The nanobody covers a patch of a DUF333 domain-containing protein from Halobacteriovorax where a loop rich in glycine and alanine, carrying a histidine, meets several strand residues and a tryptophan from a helix. All structures and binding changes described here are a computational model's predictions, not experimental observations.

Target sequence: MFKMIILSTFTIFFTFDLFAKDFQIMKIYEKDKFKEVKIYKEGSGKNTVFMNDTCKKSKDCLKRRVKQKKARGLAGHPGSKACKAIGNSEYKILKMENGNQIGFCRFSDGSMISAWSLLRD

Starting nanobody: QVQLAETGGGLVQPGGARTLSCAASESSIIFLTMGWYRQAPGKPRELVAEIDRDGNTNYGDSLKGRFTISRDNAANTVNLQMNNLAPEDTALYYCNALAVVNGLGIIYWGQGTQVTVSS

Here is the predicted structure of the unmutated complex.
């Protein structure tokens, strides 16, 4: 009984921490409806990356980069231009629960990465 | 919380002109790009115009020549001068801005201001 209570409490606390820290739900508007997308965050500061499950599981997704000069040009969102320049992708805007909107690049394999992060060093 | 506030919407006669203005609630944020989008009933939201901090502009394909965008970087304001308005310009016009905060590009939207061109 004494050991079971300790294990039960520790398990509940441990499980709650894992779920609360791993991801957030964002919303994407498609086909006249908002859909929920599970989004993971990695890194900090200017190296922050947001990504979906498919991207997180991919060996290639987090390595994707676009040179700054290929995203430059006439005025526009640098993330959107980076997404267009890398190809086989579409630029999508996702909404965070706090109302902030983040541009993502969605590739043909279904992987999604925050579009600004394509310009990381 | 950053808020974008649009002003200048309303009813206008065909051939008329109107200036839309948008001000950000926070002057300390550095916006890379500010601009305008519009959405007519039953249509997708489309780019009207955008401008970066250096004054480089990008206009929607069908709108170039009639509309002029400008910004005041110190005031965090963006203006859209619309000339020779026609009924097809009737839409809800949204202010838009991009800021990079801790390496993350955050997109802000206003609530929109209605422009209605009478036929």
């Amino acid at each position: 009984m004494f050991k079971m209570i300790i294990l039960s409490t520790f398990t509940i606390f441990f499980t709650f921490d894992l779920f609360a820290k791993d991801f957030q739900i964002m919303k994407i508007y498609e086909k006249d409806k908002f859909k929920e997308v599970k989004i993971y965050k990695e890194g900090s500061g200017k190296n922050t990356v947001f990504m979906n499950d498919t991207c997180k599981k991919s060996k290639d997704c987090l390595k994707r980069r676009v040179k700054q000069k290929k995203a430059r040009g006439l005025a526009g969102h640098p993330g959107s231009k980076a997404c267009k320049a890398i190809g086989n992708s579409e630029y999508k805007i996702l909404k965070m629960e706090n109302g902030n909107q983040i541009g993502f690049c969605r590739f043909s394999d279904g992987s999604m990465i925050s579009a600004w992060s394509l310009l990381r060093d | 919380q950053v808020q974008l506030a649009e002003t200048g919407g309303g009813l206008v006669q065909p051939g008329g002109a109107r200036t839309l203005s948008c001000a950000a609630s926070e002057s300390s944020i550095i916006f890379l790009t500010m601009g305008w989008y519009r959405q007519a009933p039953g249509k997708p939201r489309e780019l009207v115009a955008e401008i970066d901090r250096d004054g480089n502009t990008n206009y929607g394909d069908s709108l170039k020549g009639r509309f002029t965008i400008s910004r005041d970087n110190a005031a965090n304001t963006v203006n859209l001068q619309m000339n020779n308005l026609a009924p097809e310009d009737t839409a809800l016009y949204y202010c838009n801005a991009l800021a990079v905060v801790n390496g993350l590009g955050i997109i802000y939207w206003g609530q929109g201001t209605q422009v209605t061109v009478s036929s």

At the outset, the binder's T33, E50 and N58 meet the target loop at A75 and G76, while its N96, L98 and I107 gather around target H77. CDR3 runs along the target's strands, and the binder's L32 and V100 rest against target W116. Each mutant is made from, and compared with, the best design so far, which I call the baseline.

## G103P

G103P, in CDR3, is predicted to diminish binding. The glycine only grazes target G45, K46, T48 and W116, yet with proline the model cannot place the binder reliably. Proline restricts the backbone, and this loop may need a conformation that glycine allows.

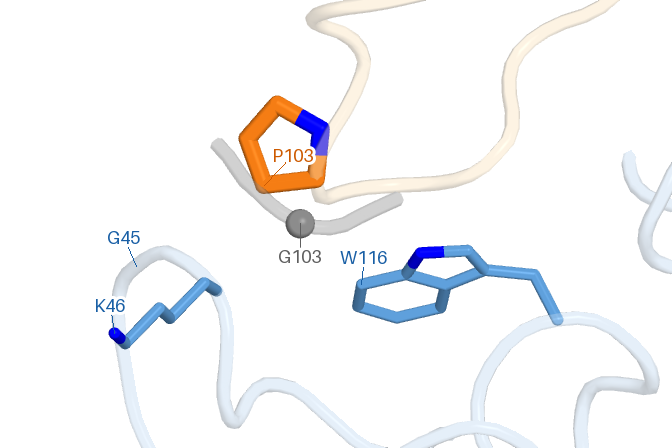
G103P beside target G45, K46 and W116, with the old residue in gray, the new one in orange and target residues in blue. Here and below, any dashes link polar atoms that lie close in one sampled model; some don't hold up in repeat predictions, and the text doesn't count them.

## I106E

The calculation disfavors I106E. This CDR3 isoleucine lies against target N100 and I102, and the glutamate mutant has no dependable pose. A carboxylate is costly to strip of water and probably makes a poor partner for the target's nonpolar I102.

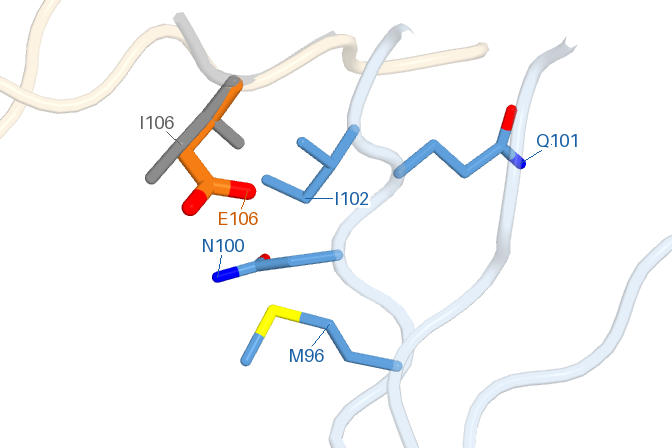
I106E laid onto the baseline pose, with target M96, N100, Q101 and I102.

## L104I

With L104I the modelled interface improves. Leucine at this CDR3 position contacts target F50 and I102; isoleucine keeps both and adds target T48. Moving the branch closer to the backbone seems to fit the same hydrophobic bulk better to this surface. The mutant becomes the baseline.

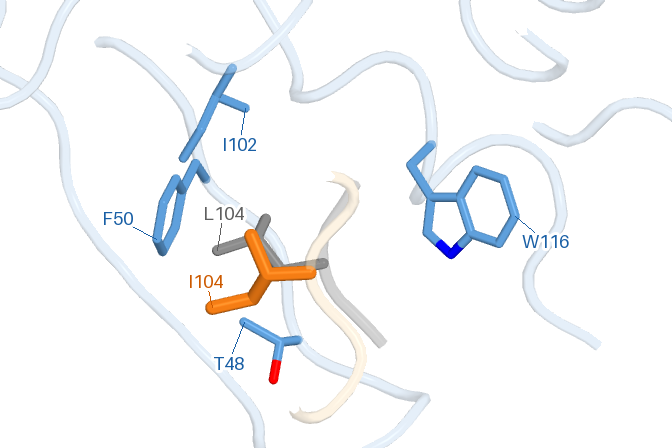
L104I with target T48, F50, I102 and W116.

## N58R

N58R, in CDR2, is strongly disfavored by the calculation. Asparagine sits against target A75, whereas arginine leaves the binding mode uncertain. Its length, or its positive charge near target K81, could be responsible, though neither can be confirmed without a trustworthy pose.

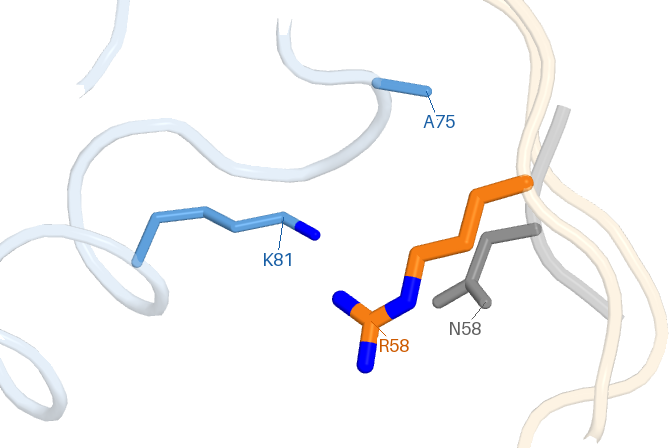
N58R near target A75 and K81.

## L32Y

The modelled interface deteriorates sharply with L32Y. The CDR1 leucine leans on target W116, and the tyrosine mutant yields no convincing complex. Aromatic rings often pair well with tryptophan, but a longer, rigid side chain may not fit from this direction.

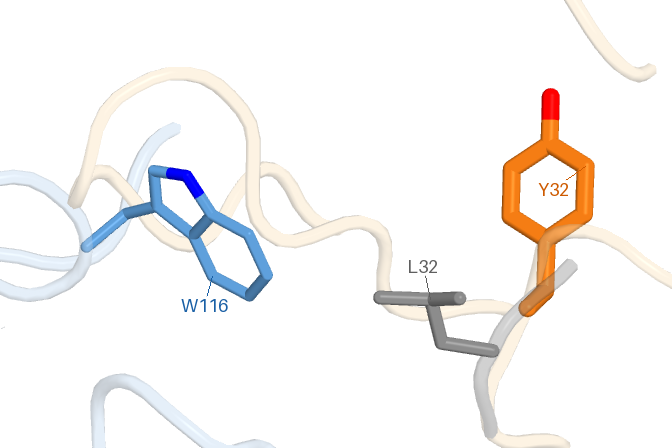
L32Y superimposed on the baseline pose, beside target W116.

## D52N

D52N is predicted to boost binding. The CDR2 aspartate merely brushes target L74, while asparagine forms a hydrogen bond to the backbone of target G73, as the binder's N56 now does too. An amide can donate a hydrogen bond where a charged carboxylate cannot, which plausibly suits the loop's exposed backbone. D52N joins L104I in the baseline.

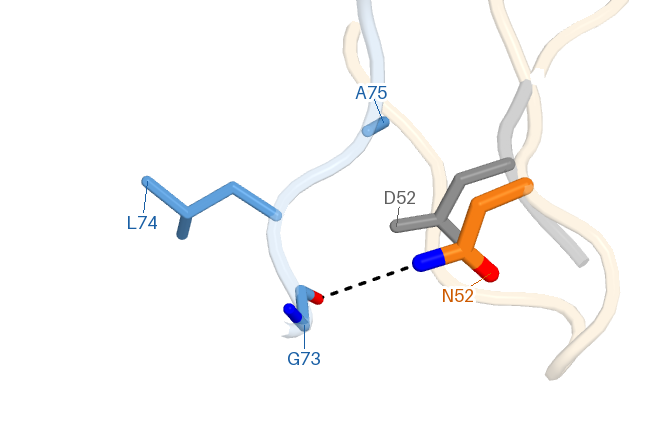
D52N alongside target G73, L74 and A75.

## I107L

I107L is predicted to diminish binding greatly. This CDR3 isoleucine nestles against target H77, I93 and Q101 and shares a main-chain hydrogen bond with that glutamine. With leucine, no reliable arrangement emerges. Since the side chains are isomers, shape is a likelier cause than hydrophobicity.

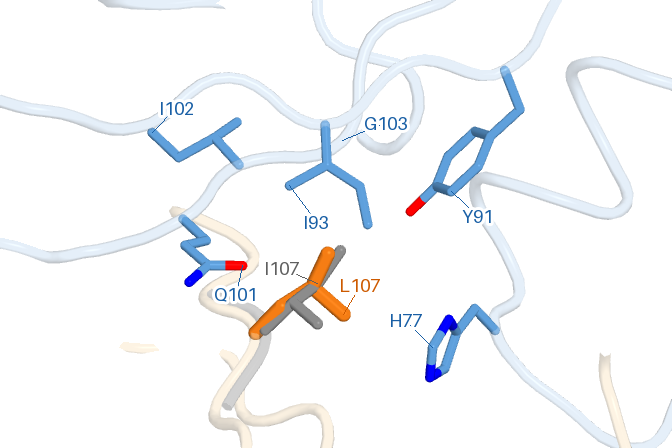
I107L among target H77, Y91, I93, Q101, I102 and G103.

## I51F

The CDR2 replacement I51F is disfavored by the calculation. Isoleucine has only a glancing contact with target A75, and phenylalanine makes no consistent contact, but the interface shifts elsewhere. Binder E50 gains a salt bridge to target K81, and binder L98 reaches target P78 and W116. Meanwhile binder L32 leaves target W116, and binder T33 loses both its packing and its hydrogen bond with target G76. The CDR1 losses apparently outweigh the gains.

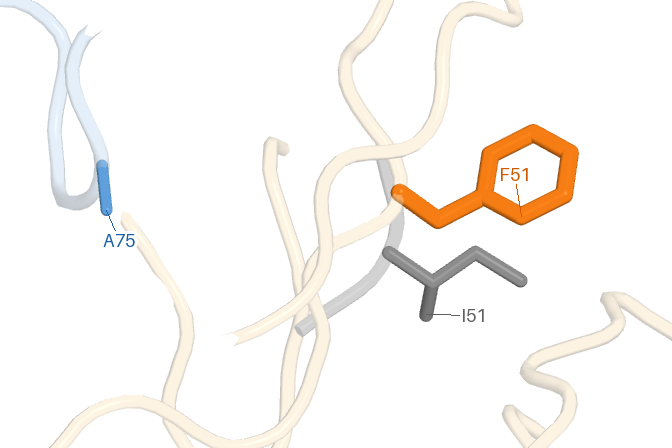
I51F with target A75.

## G105V

G105V makes the modelled interface deteriorate severely. The CDR3 glycine lightly touches target Q101, I102, G103 and W116, and the valine mutant cannot be positioned with confidence. Light contact need not mean spare room: the backbone may pass too close to the target to admit a side chain.

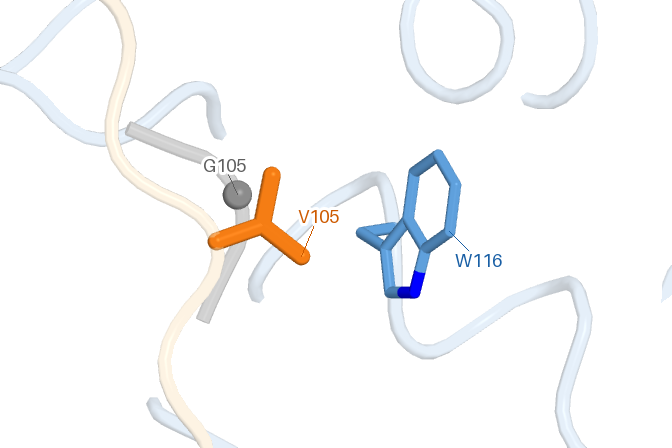
G105V next to target W116.

## G105R

The calculation heavily disfavors G105R. Glycine's faint contacts with the target strand and W116 again give way to an unresolved pose. Flexible, charged arginine fares as badly as compact, nonpolar valine, which points to the loss of glycine itself.

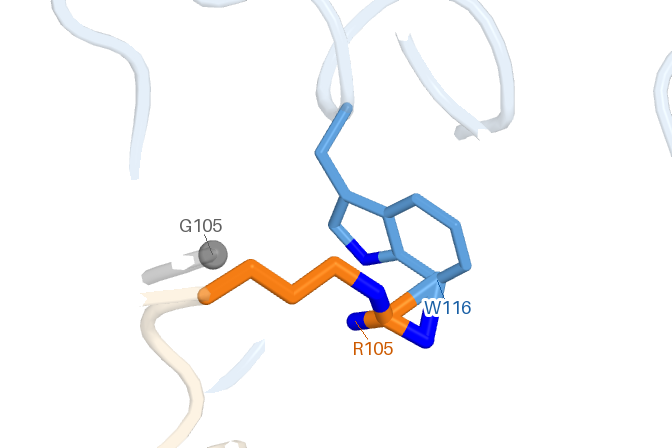
G105R next to target W116.

## G103L

G103L is expected to diminish binding substantially. Where glycine skims target G45, K46, T48 and W116, leucine leaves the model without a settled complex. Proline's ring therefore cannot be the whole explanation at this position; a need for glycine's small size or backbone freedom would fit both mutants.

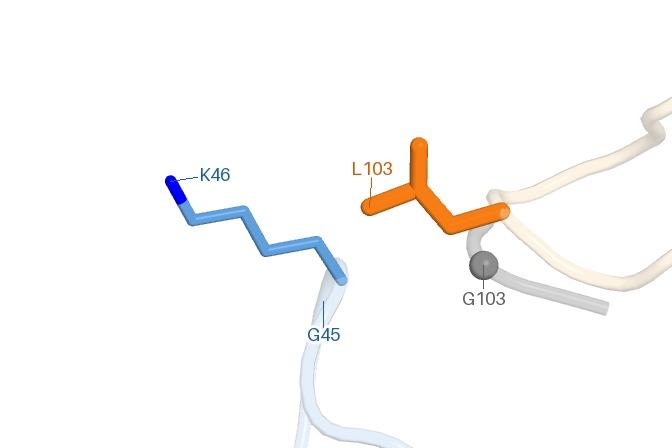
G103L beside target G45 and K46.

## L98Y

L98Y, in CDR3, is favored by the calculation. Leucine packs against target H77, and tyrosine extends that contact to target P78 and W116. Binder L32 also picks up target P78, and binder N56 settles against target G73. The broad ring appears well suited to bridging the histidine, proline and tryptophan rings. L98Y is carried forward with L104I and D52N.

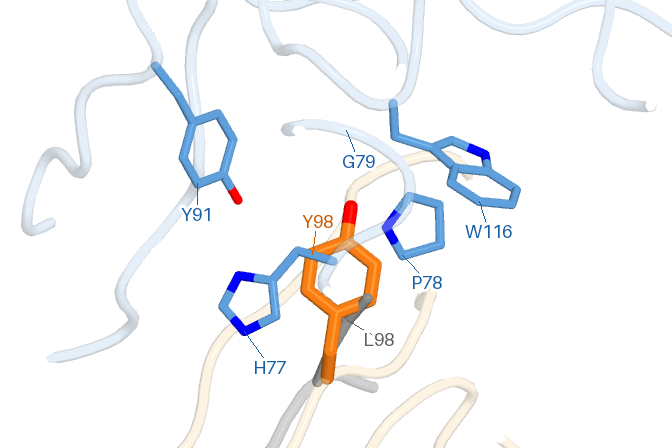
L98Y with target H77, P78, G79, Y91 and W116.

## T33I

With T33I the modelled interface deteriorates markedly. The CDR1 threonine contacts target G76 and H77 and hydrogen-bonds to the backbone of that glycine. Isoleucine keeps the packing and adds target A75, but has no hydroxyl for the bond; binder L32 also loses target P78. Extra nonpolar contact seems a poor exchange for satisfying a backbone polar group.

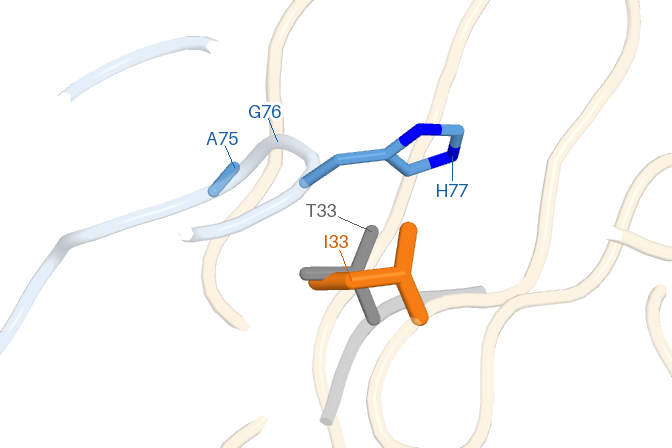
T33I against target A75, G76 and H77.

## I107L on the current baseline

I107L, now in the presence of Y98, is again strongly disfavored by the calculation. This time there is a pose to inspect: leucine retains target H77, I93 and Q101, keeps the main-chain hydrogen bond and adds target I102. Farther off, binder L32 loses target P78 and binder N56 loses its packing against target G73. Leucine may subtly alter how the nanobody sits, but the local contacts do not explain so large a penalty.

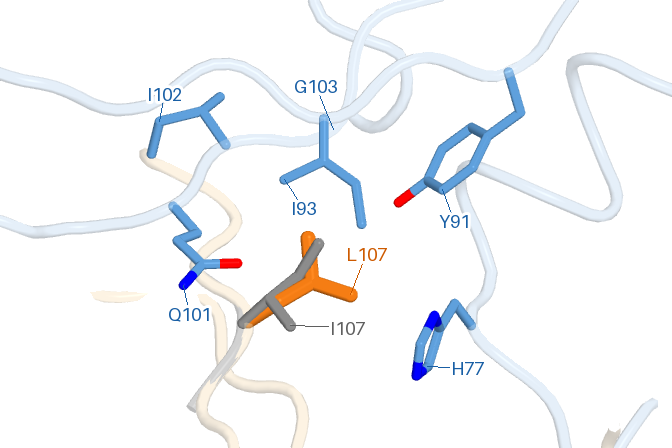
I107L with target H77, Y91, I93, Q101, I102 and G103.

## G105F

G105F is predicted to diminish binding by a wide margin. In place of glycine's slight contacts with target Q101, I102, G103 and W116, phenylalanine gives no credible docking. Aliphatic, charged and aromatic replacements all behave alike, consistent with a tight space or a backbone geometry that needs glycine.

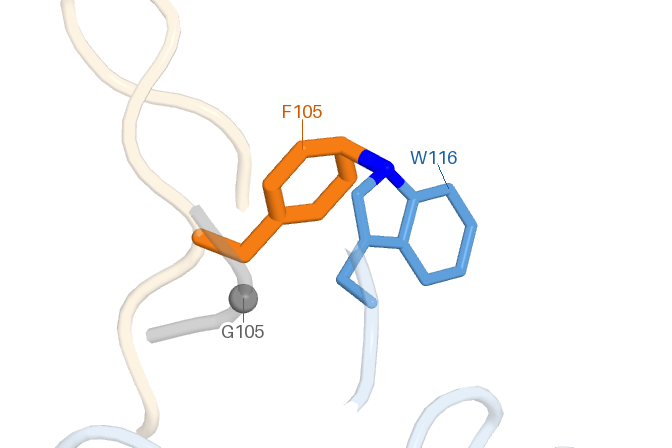
G105F next to target W116.

## V100M

The modelled interface improves greatly with V100M, in CDR3. Both valine and methionine contact target W116. Elsewhere, binder I107 gains target I102, and the hydrogen bond from binder N52 to the target G73 backbone, which has lapsed in the baseline, returns. Binder L32 gives up target P78 and W116, and binder I104 gives up target I102. A flexible, sulfur-containing side chain may mould itself better to the indole ring, although the contacts alone do not account for the size of the gain. The replacement is kept.

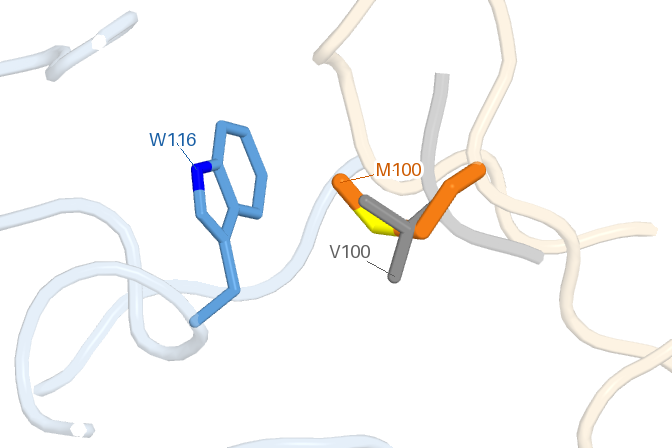
V100M beside target W116.

## The resulting design

The best design overall is D52N+L98Y+V100M+L104I, which is predicted to bind far better than the starting nanobody and has a confidently modelled interface.

Final sequence: QVQLAETGGGLVQPGGARTLSCAASESSIIFLTMGWYRQAPGKPRELVAEINRDGNTNYGDSLKGRFTISRDNAANTVNLQMNNLAPEDTALYYCNAYAMVNGIGIIYWGQGTQVTVSS

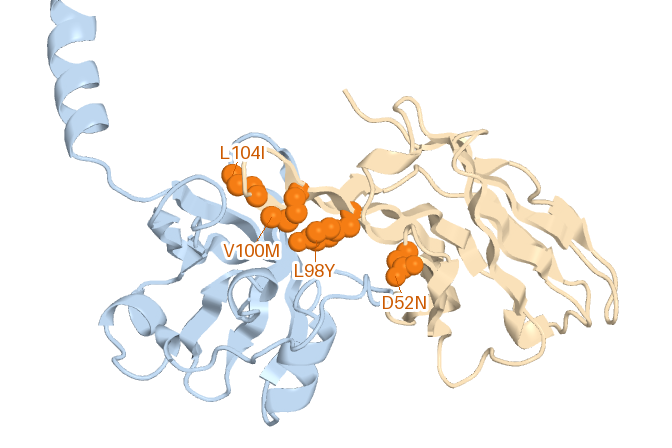
The whole final complex, with the target in pale blue, the binder in pale orange and the side chains that differ from the start as orange spheres.

## What this target wants from a binder

Along the target loop, the predictions favor compact polar side chains that can form hydrogen bonds to backbone: binder T33 for target G76, and binder N52 for target G73. The binder's N96 and W109 also hydrogen-bond to target H77 and Q101 respectively, and its E50 lies against target A75 and G76, though no mutant tests these positions.

Over the rest of the patch, the calculation prefers closely fitted hydrophobic and aromatic groups from CDR3. That means tyrosine at 98 against target H77 and P78, methionine at 100 against target W116, and isoleucines at 104 and 106 against target F50 and N100 respectively. Binder I107 spans target H77, I93, Q101 and I102 while pairing its backbone with the strand. Shape matters even between isomers, with isoleucine preferred to leucine at both 104 and 107.

The predictions also favor keeping the binder's glycines at 103 and 105, however little they seem to touch. They argue against glutamate at binder position 106, arginine at 58, tyrosine at 32, phenylalanine at 51, and trading the hydroxyl at 33 for more nonpolar surface.